User: The target is 16S rRNA (guanine(966)-N(2))-methyltransferase from a hydrothermal vent metagenome.

Target sequence: MRVVGGRVRGRRLTPFKASGIRPTSDQVREAIFNVLNQGYAGAAVLDIFAGTGAMGIEALSRGASSATFVDNSRGAVAVIKKNLTLCGFEEEGRILNKDALEALACFKAARAAPAARAARFDLIFIDAPYNKTALTEETLRLAAGSGLLGSEGRIVCEVSKKNPIESLPEGLTIIKEKTYGDTLIYFIEAEK

Starting minibinder: SAKDLLAFINSLDIDDKEFKKNVIKVIEEFIKSKDPDYEKFAKKLWKVMAKYFKKKGYKGDEDFVKESIKKFIKKDDYTLLMVQLYMYIQ

A model of the two together, with the target as the first chain:
């Protein structure tokens, strides 16, 4: 697993061992960023279900200003920290060791504060476990409902071709779908 | 801003009144400082959080939380600091 583009292209990433789970390939990650096409320069990135952090780190390598990584696994958090160090992104990377839905609820609660300048993100990656379509859809719903996505922001949602999303939350629209082997990628924006 | 963090903490219904009072005190001291010291702020905030974790029997990685708080304060990342604190004091 390698960073495929940007200023640390070719840098090897430490894998996160998850028995029986295949990580997103370097080729699929490259194809995703080709579709995104420069929309990540200066972006604030959120990588939900981050795993190794490869998606958020790729964005940083390609010029994103910051990446926030959410994973409930202490093992994944340790791998993300190591990979940020290996790539020299310790200052741009932020890690939340928390369940994805709980983290999104916390972001929503922070926005409810009187000083309501919650973080908003220009690019959100969602890669929930493939057999958990309901979790993917709830994650999308909370991301849309929490005000986290900027008006020009995009969500990249990865699922198995066998488990497509069945409903898209109100306020979001799919602008592109791409299939790469067994992987289905949705490119999503806020409705205008 | 640290003022936004103070407003957020004040808005929370935290059962442990002593803990809430101590967090507020640390934030207010930082806001009032003529020459703000981010490392001192992080250290004092962590001291209050560590006492709270001990009281609640927190079993997670305290060193990770400590370093996260220090990092978010150093980076002026008060939104993520609010999120981090909310995750542990709910």
């Amino acid at each position: 697993m390698r960073v495929v583009g940007g200023r640390v292209r070719g840098r090897r990433l430490t894998p996160f061992k998850a028995s029986g789970i295949r990580p997103t390939s370097d080729q699929v990650r490259e194809a995703i960023f080709n579709v995104l096409n420069q929309g990540y320069a200066g972006a604030a990135v959120l990588d939900i279900f981050a795993g190794t952090g490869a998606m958020g780190i790729e964005a940083l390598s390609r010029g994103a200003s910051s990446a926030t990584f959410v994973d409930n696994s202490r093992g994944a958090v340790a791998v993300i920290k190591k990979n940020l160090t290996l790539c020299g992104f310790e200052e741009e990377g932020r890690i939340l060791n928390k369940d994805a839905l709980e983290a999104l609820a916390c972001f929503k609660a922070a926005r409810a504060a009187p000083a309501a300048r919650a973080a908003r993100f220009d690019l959100i990656f969602i890669d929930a476990p493939y057999n958990k379509t309901a979790l993917t859809e709830e994650t999308l719903r909370l991301a849309a409902g929490s005000g986290l996505l900027g008006s020009e922001g995009r969500i990249v949602c990865e699922v198995s071709k066998k488990n497509p999303i069945e409903s898209l939350p109100e306020g979001l629209t799919i602008i592109k779908e791409k299939t790469y082997g067994d992987t289905l990628i949705y490119f999503i924006e806020a409705e205008k | 801003s640290a003022k936004d963090l103070l407003a957020f903490i004040n808005s929370l219904d935290i059962d442990d009144k002593e803990f809430k009072k101590n967090v507020i005190k640390v934030i207010e001291e930082f806001i009032k400082s003529k020459d703000p010291d981010y490392e001192k702020f992080a250290k004092k905030l962590w001291k209050v959080m560590a006492k709270y974790f001990k009281k609640k029997g927190y079993k997670g990685d305290e060193d990770f939380v400590k370093e996260s708080i220090k990092k978010f304060i150093k980076k002026d990342d008060y939104t993520l600091l609010m999120v981090q604190l909310y995750m542990y004091i709910q």

Advisor: All structures and binding effects here are computed, not measured.

User: The first round is K71Y+V83M. Binder Lys71 hydrogen-bonds to the target's backbone at Glu90 and Gly93, and Val83 lies against target Cys106 and Phe107. What happens?

Advisor: The pair is predicted to be deleterious. No reliable binding pose emerges, and either larger side chain could be responsible.

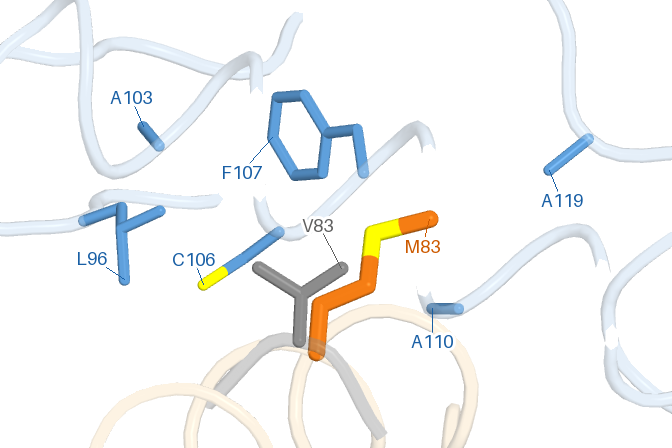
V83M near target Cys106 and Phe107, with the old side chain gray, the new one orange and target residues blue. Here and below, any dashes link polar atoms that lie close in one sampled model; the discussion ignores those that don't recur across predictions.

User: What about F8I? Binder Phe8 rests on target Ala110 and Ala113.

Advisor: It underperforms in silico. The pose becomes uncertain, perhaps because isoleucine cannot cover these small alanines as a broad ring does.

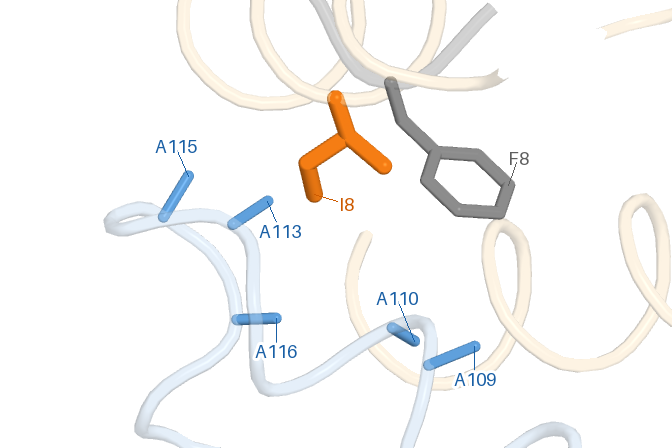
F8I beside target Ala110 and Ala113.

User: And L80F, where the binder's leucine touches target Thr68, Arg94 and Phe107?

Advisor: It is predicted to be neutral and is not kept. The ring meets the same partners, while neighbouring binder residues lose contact with target Leu96 and Cys106. There seems to be room for it, without net gain.

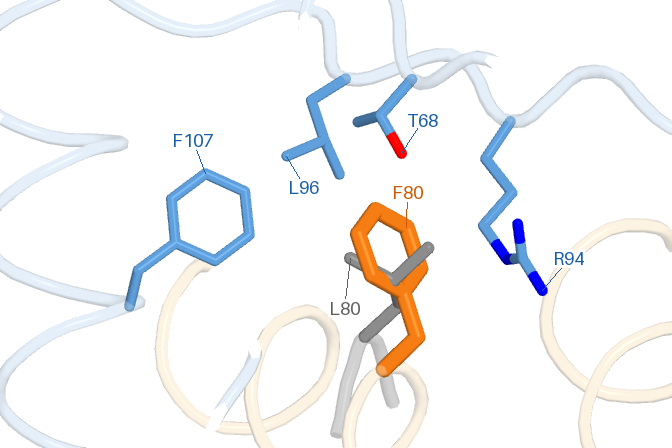
L80F among target Thr68, Arg94 and Phe107.

User: Next is Y86R+Y88E. Binder Tyr86 covers target Cys106 and Ala109, while Tyr88 grazes target Asn97.

Advisor: The predicted effect is negative. The model finds no dependable pose. Charged groups may suit this partly nonpolar surface poorly, though the edits cannot be separated.

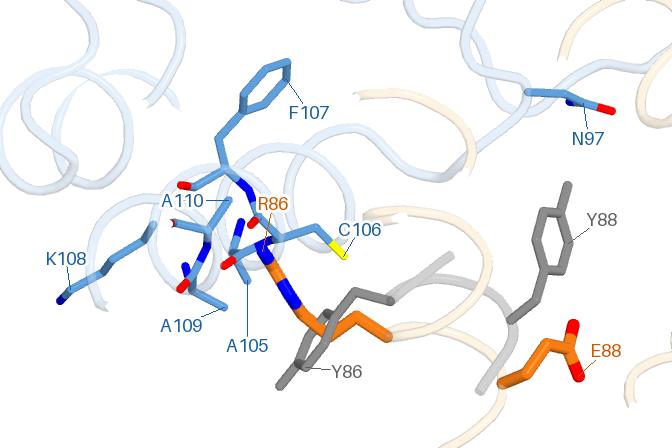
Y86R+Y88E laid onto the earlier design's pose, near target Asn97, Cys106 and Ala109.

User: How about F64H+L80F? Binder Phe64 contacts target Val77, Ile95 and Asn97, and Leu80 still meets Thr68, Arg94 and Phe107.

Advisor: This comes out ahead in the prediction and becomes the incumbent, the best design so far. His64 stays against Val77 and Ile95 and hydrogen-bonds to target Lys81 and the Ile95 backbone, while Phe80 also reaches target Phe121. Since L80F alone is neutral, histidine's polar ring probably matters, although the edits may cooperate.

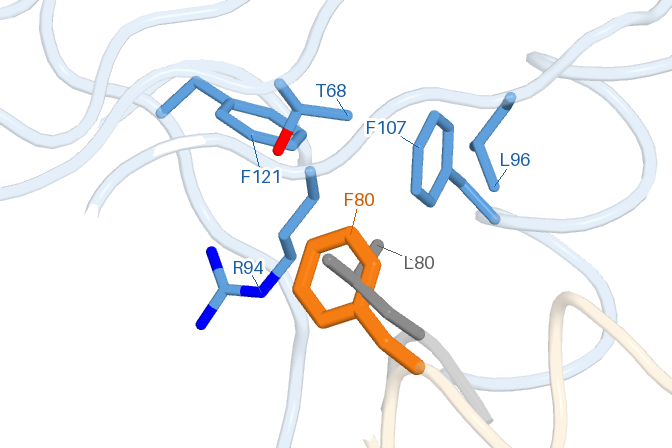
L80F with target Arg94, Phe107 and Phe121.

User: Then H64F+F72Y? Binder His64 makes those two hydrogen bonds, and Phe72 leans on target Arg94.

Advisor: The combination is expected to reduce affinity. Tyr72 keeps the Arg94 contact, but Phe64 cannot form either bond, and binder Phe80 trades target Phe121 for Leu96. That fits a role for histidine without clearing the tyrosine.

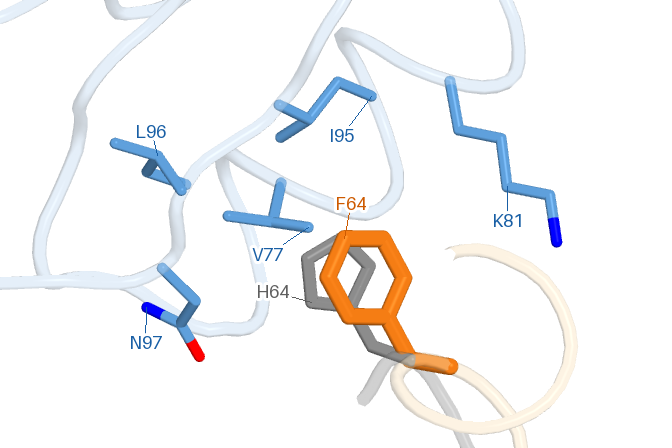
H64F near target Val77, Lys81 and Ile95.

User: What does D61H do? Asp61, in a binder loop, touches target Arg74.

Advisor: It comes out behind in the prediction. The pose is unreliable, possibly because the arginine loses a negatively charged neighbour.

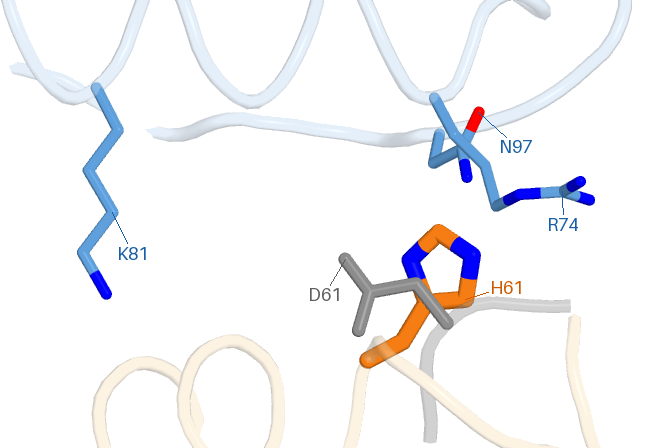
D61H beside target Arg74.

User: And K74R? The binder's Lys74, in its fourth helix, has no lasting target contact.

Advisor: It is predicted to be beneficial and joins the incumbent. The new arginine forms a salt bridge with target Glu91, probably helped by its longer reach and broad charged tip.

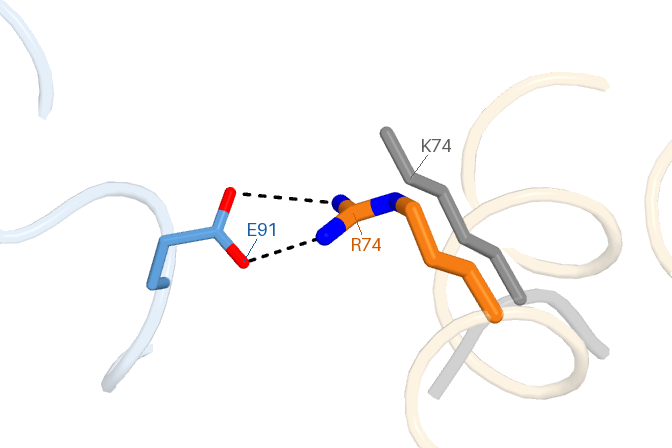
K74R with target Glu91.

User: Next comes D4E+A7E, in the binder's first helix. Asp4 touches target Ala115, and Ala7 has no stable partner.

Advisor: The predicted effect is neutral, so the incumbent stays. Glu4 still touches Ala115 and Glu7 finds no steady contact, so the added charge apparently has nothing to pair with.

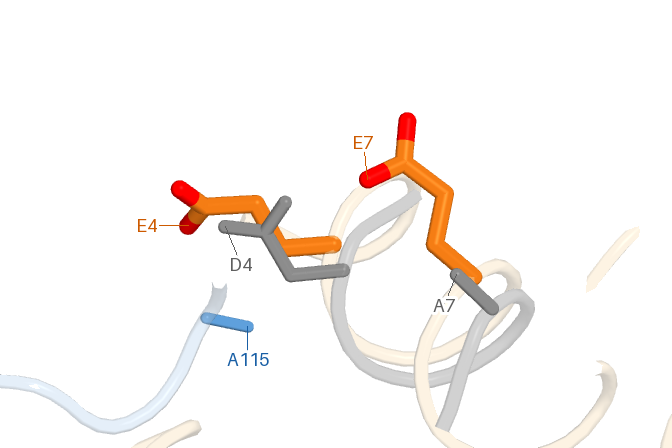
D4E+A7E near target Ala115.

User: What of T79N? Binder Thr79 hydrogen-bonds to the target's Arg117 backbone and sits against Ala119.

Advisor: It underperforms in silico. Asparagine keeps the bond but loses Ala119, and binder His64 loses target Val77. Threonine's methyl group may supply useful packing along this target loop.

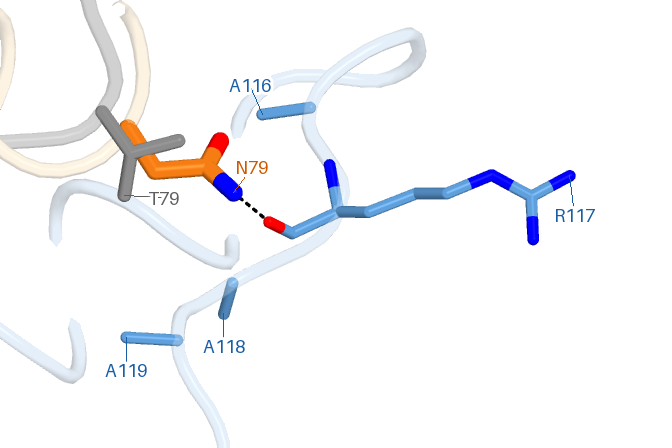
T79N beside target Arg117 and Ala119.

User: And F80A? Binder Phe80 now sits among target Thr68, Arg94, Phe107, Ala119 and Phe121.

Advisor: It is predicted to be strongly deleterious. No trustworthy pose remains. Leucine and phenylalanine both serve here, so alanine probably leaves a hole in a largely hydrophobic site.

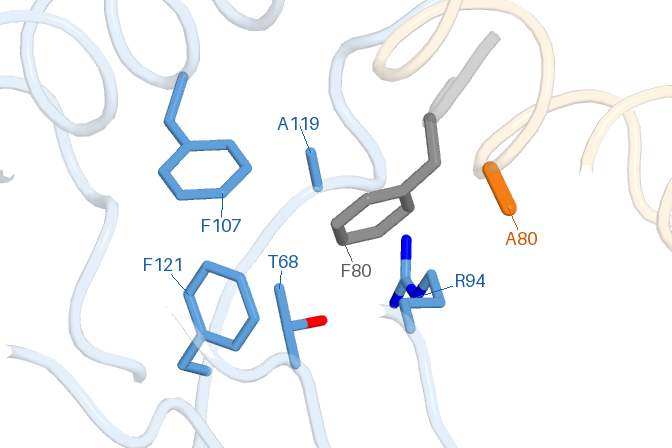
F80A among target Arg94, Phe107 and Phe121.

User: How does D61E+E67V fare? Binder Asp61 touches target Arg74, and Glu67 forms a salt bridge with target Lys81.

Advisor: It falls far behind in the prediction. The pose is unresolved. Valine cannot make that bridge, and glutamate may be too long at 61, but neither edit can be singled out.

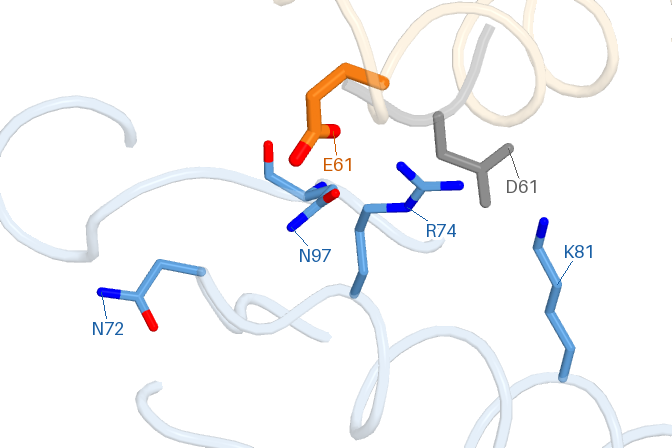
D61E laid onto the earlier design's pose, near target Arg74 and Lys81.

User: What about V83M alone? In the incumbent, binder Val83 rests on target Phe107.

Advisor: It is expected to reduce affinity sharply. Methionine keeps Phe107 and adds target Ala110, but binder Phe80 loses Phe107 and His64 loses its bond to target Lys81. The longer side chain seems to displace better contacts, which might also explain the first round.

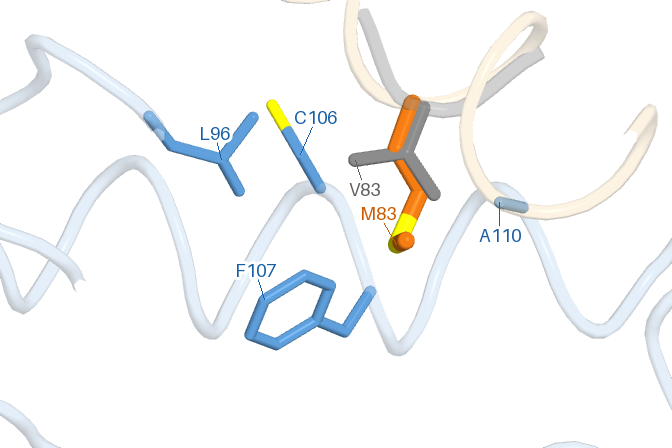
V83M against target Phe107 and Ala110.

User: And K75V, where the binder's lysine forms a salt bridge with target Glu91?

Advisor: The predicted effect is negative. Valine only brushes Glu91, suggesting that this charge pair matters even with the binder's Arg74 alongside.

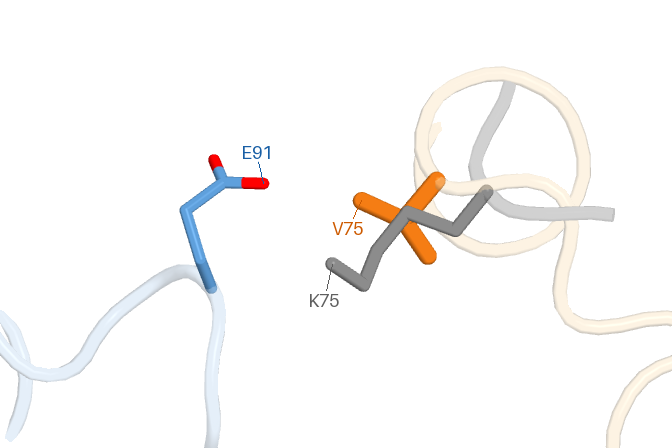
K75V beside target Glu91.

User: What happens with S68N? Binder Ser68 makes only faint contact with target Ile95.

Advisor: It outperforms the incumbent by a wide margin in silico and takes its place. Asn68 hydrogen-bonds to the Ile95 backbone, and binder Asp61 gains a salt bridge with target Arg74, though Phe80 loses target Thr68. The amide probably reaches a strand edge that serine is too short to engage.

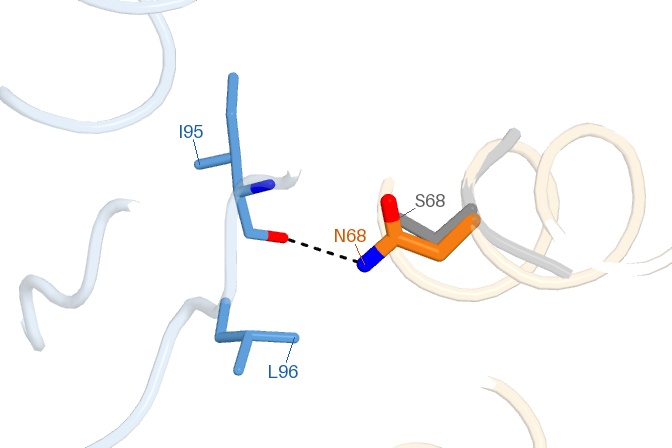
S68N next to target Ile95 and Leu96.

User: Then E67D? In this incumbent, binder Glu67 has no persistent target contact.

Advisor: It is predicted to be neutral and is not adopted. Aspartate just skims target Lys81, so shortening the acid apparently costs little here.

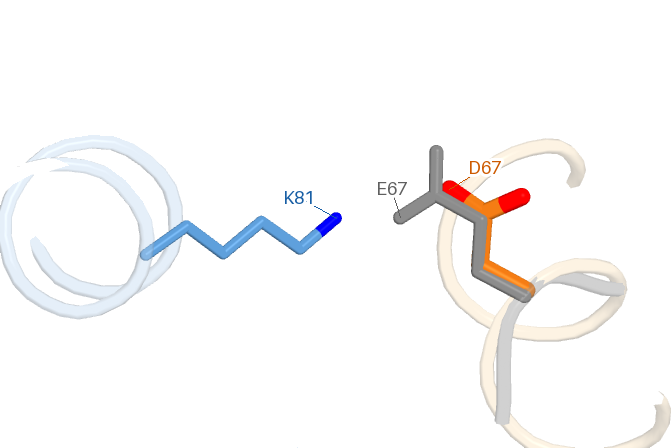
E67D near target Lys81.

User: And K71M? Binder Lys71 bonds to the target's backbone at Glu90 and Gly93 and touches Glu91.

Advisor: It comes out level in the prediction, leaving the incumbent unchanged. Methionine loses both bonds and only lightly meets target Glu90, Gly93 and Arg94. The contacts do not explain why this costs so little.

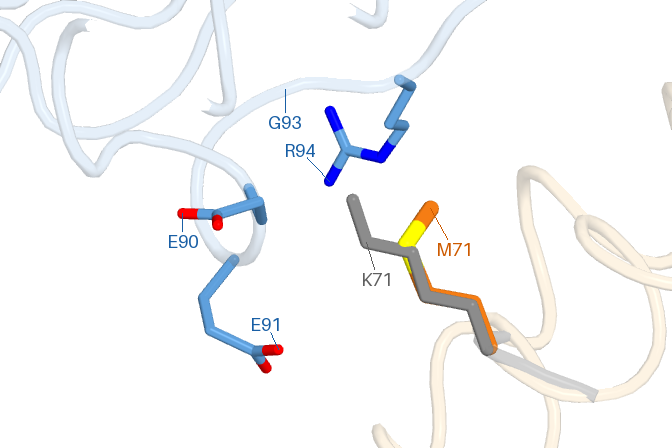
K71M near target Glu90, Gly93 and Arg94.

User: Which design is best overall, and what does this target want?

Advisor: The best carries F64H+S68N+K74R+L80F and comes out far ahead of the start in the prediction.

Final sequence: SAKDLLAFINSLDIDDKEFKKNVIKVIEEFIKSKDPDYEKFAKKLWKVMAKYFKKKGYKGDEDHVKENIKKFIRKDDYTFLMVQLYMYIQ

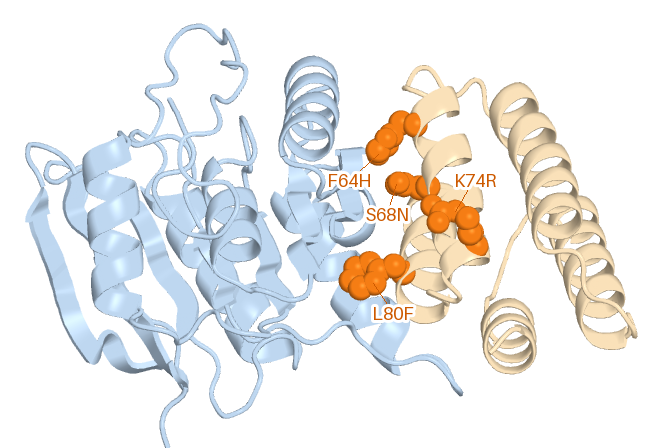
The final complex, with the target pale blue, the binder pale orange and side chains that differ from the start as orange spheres.

The predictions favor a hydrophobic centre on the binder's fifth helix: a large side chain at 80, leucine or phenylalanine, facing target Arg94 and Phe107, and a compact valine at 83. Around it, they favor keeping binder Phe8 over target Ala110 and Ala113, Thr79 against Ala119 and, less certainly, Tyr86 over Cys106 and Ala109.

From the fourth helix, they favor polar groups that reach the target's Ile95 backbone, namely Asn68 and probably His64. Charges should complement the target's, with binder Arg74 and Lys75 facing Glu91, and binder Asp61 facing the target's Arg74. Binder positions 4, 7, 67 and 71 tolerate some substitutions without gain.

The changes to avoid, by these predictions, are a tiny side chain at 80, methionine at 83, isoleucine at 8, asparagine at 79, and losing the charge at 61 or 75.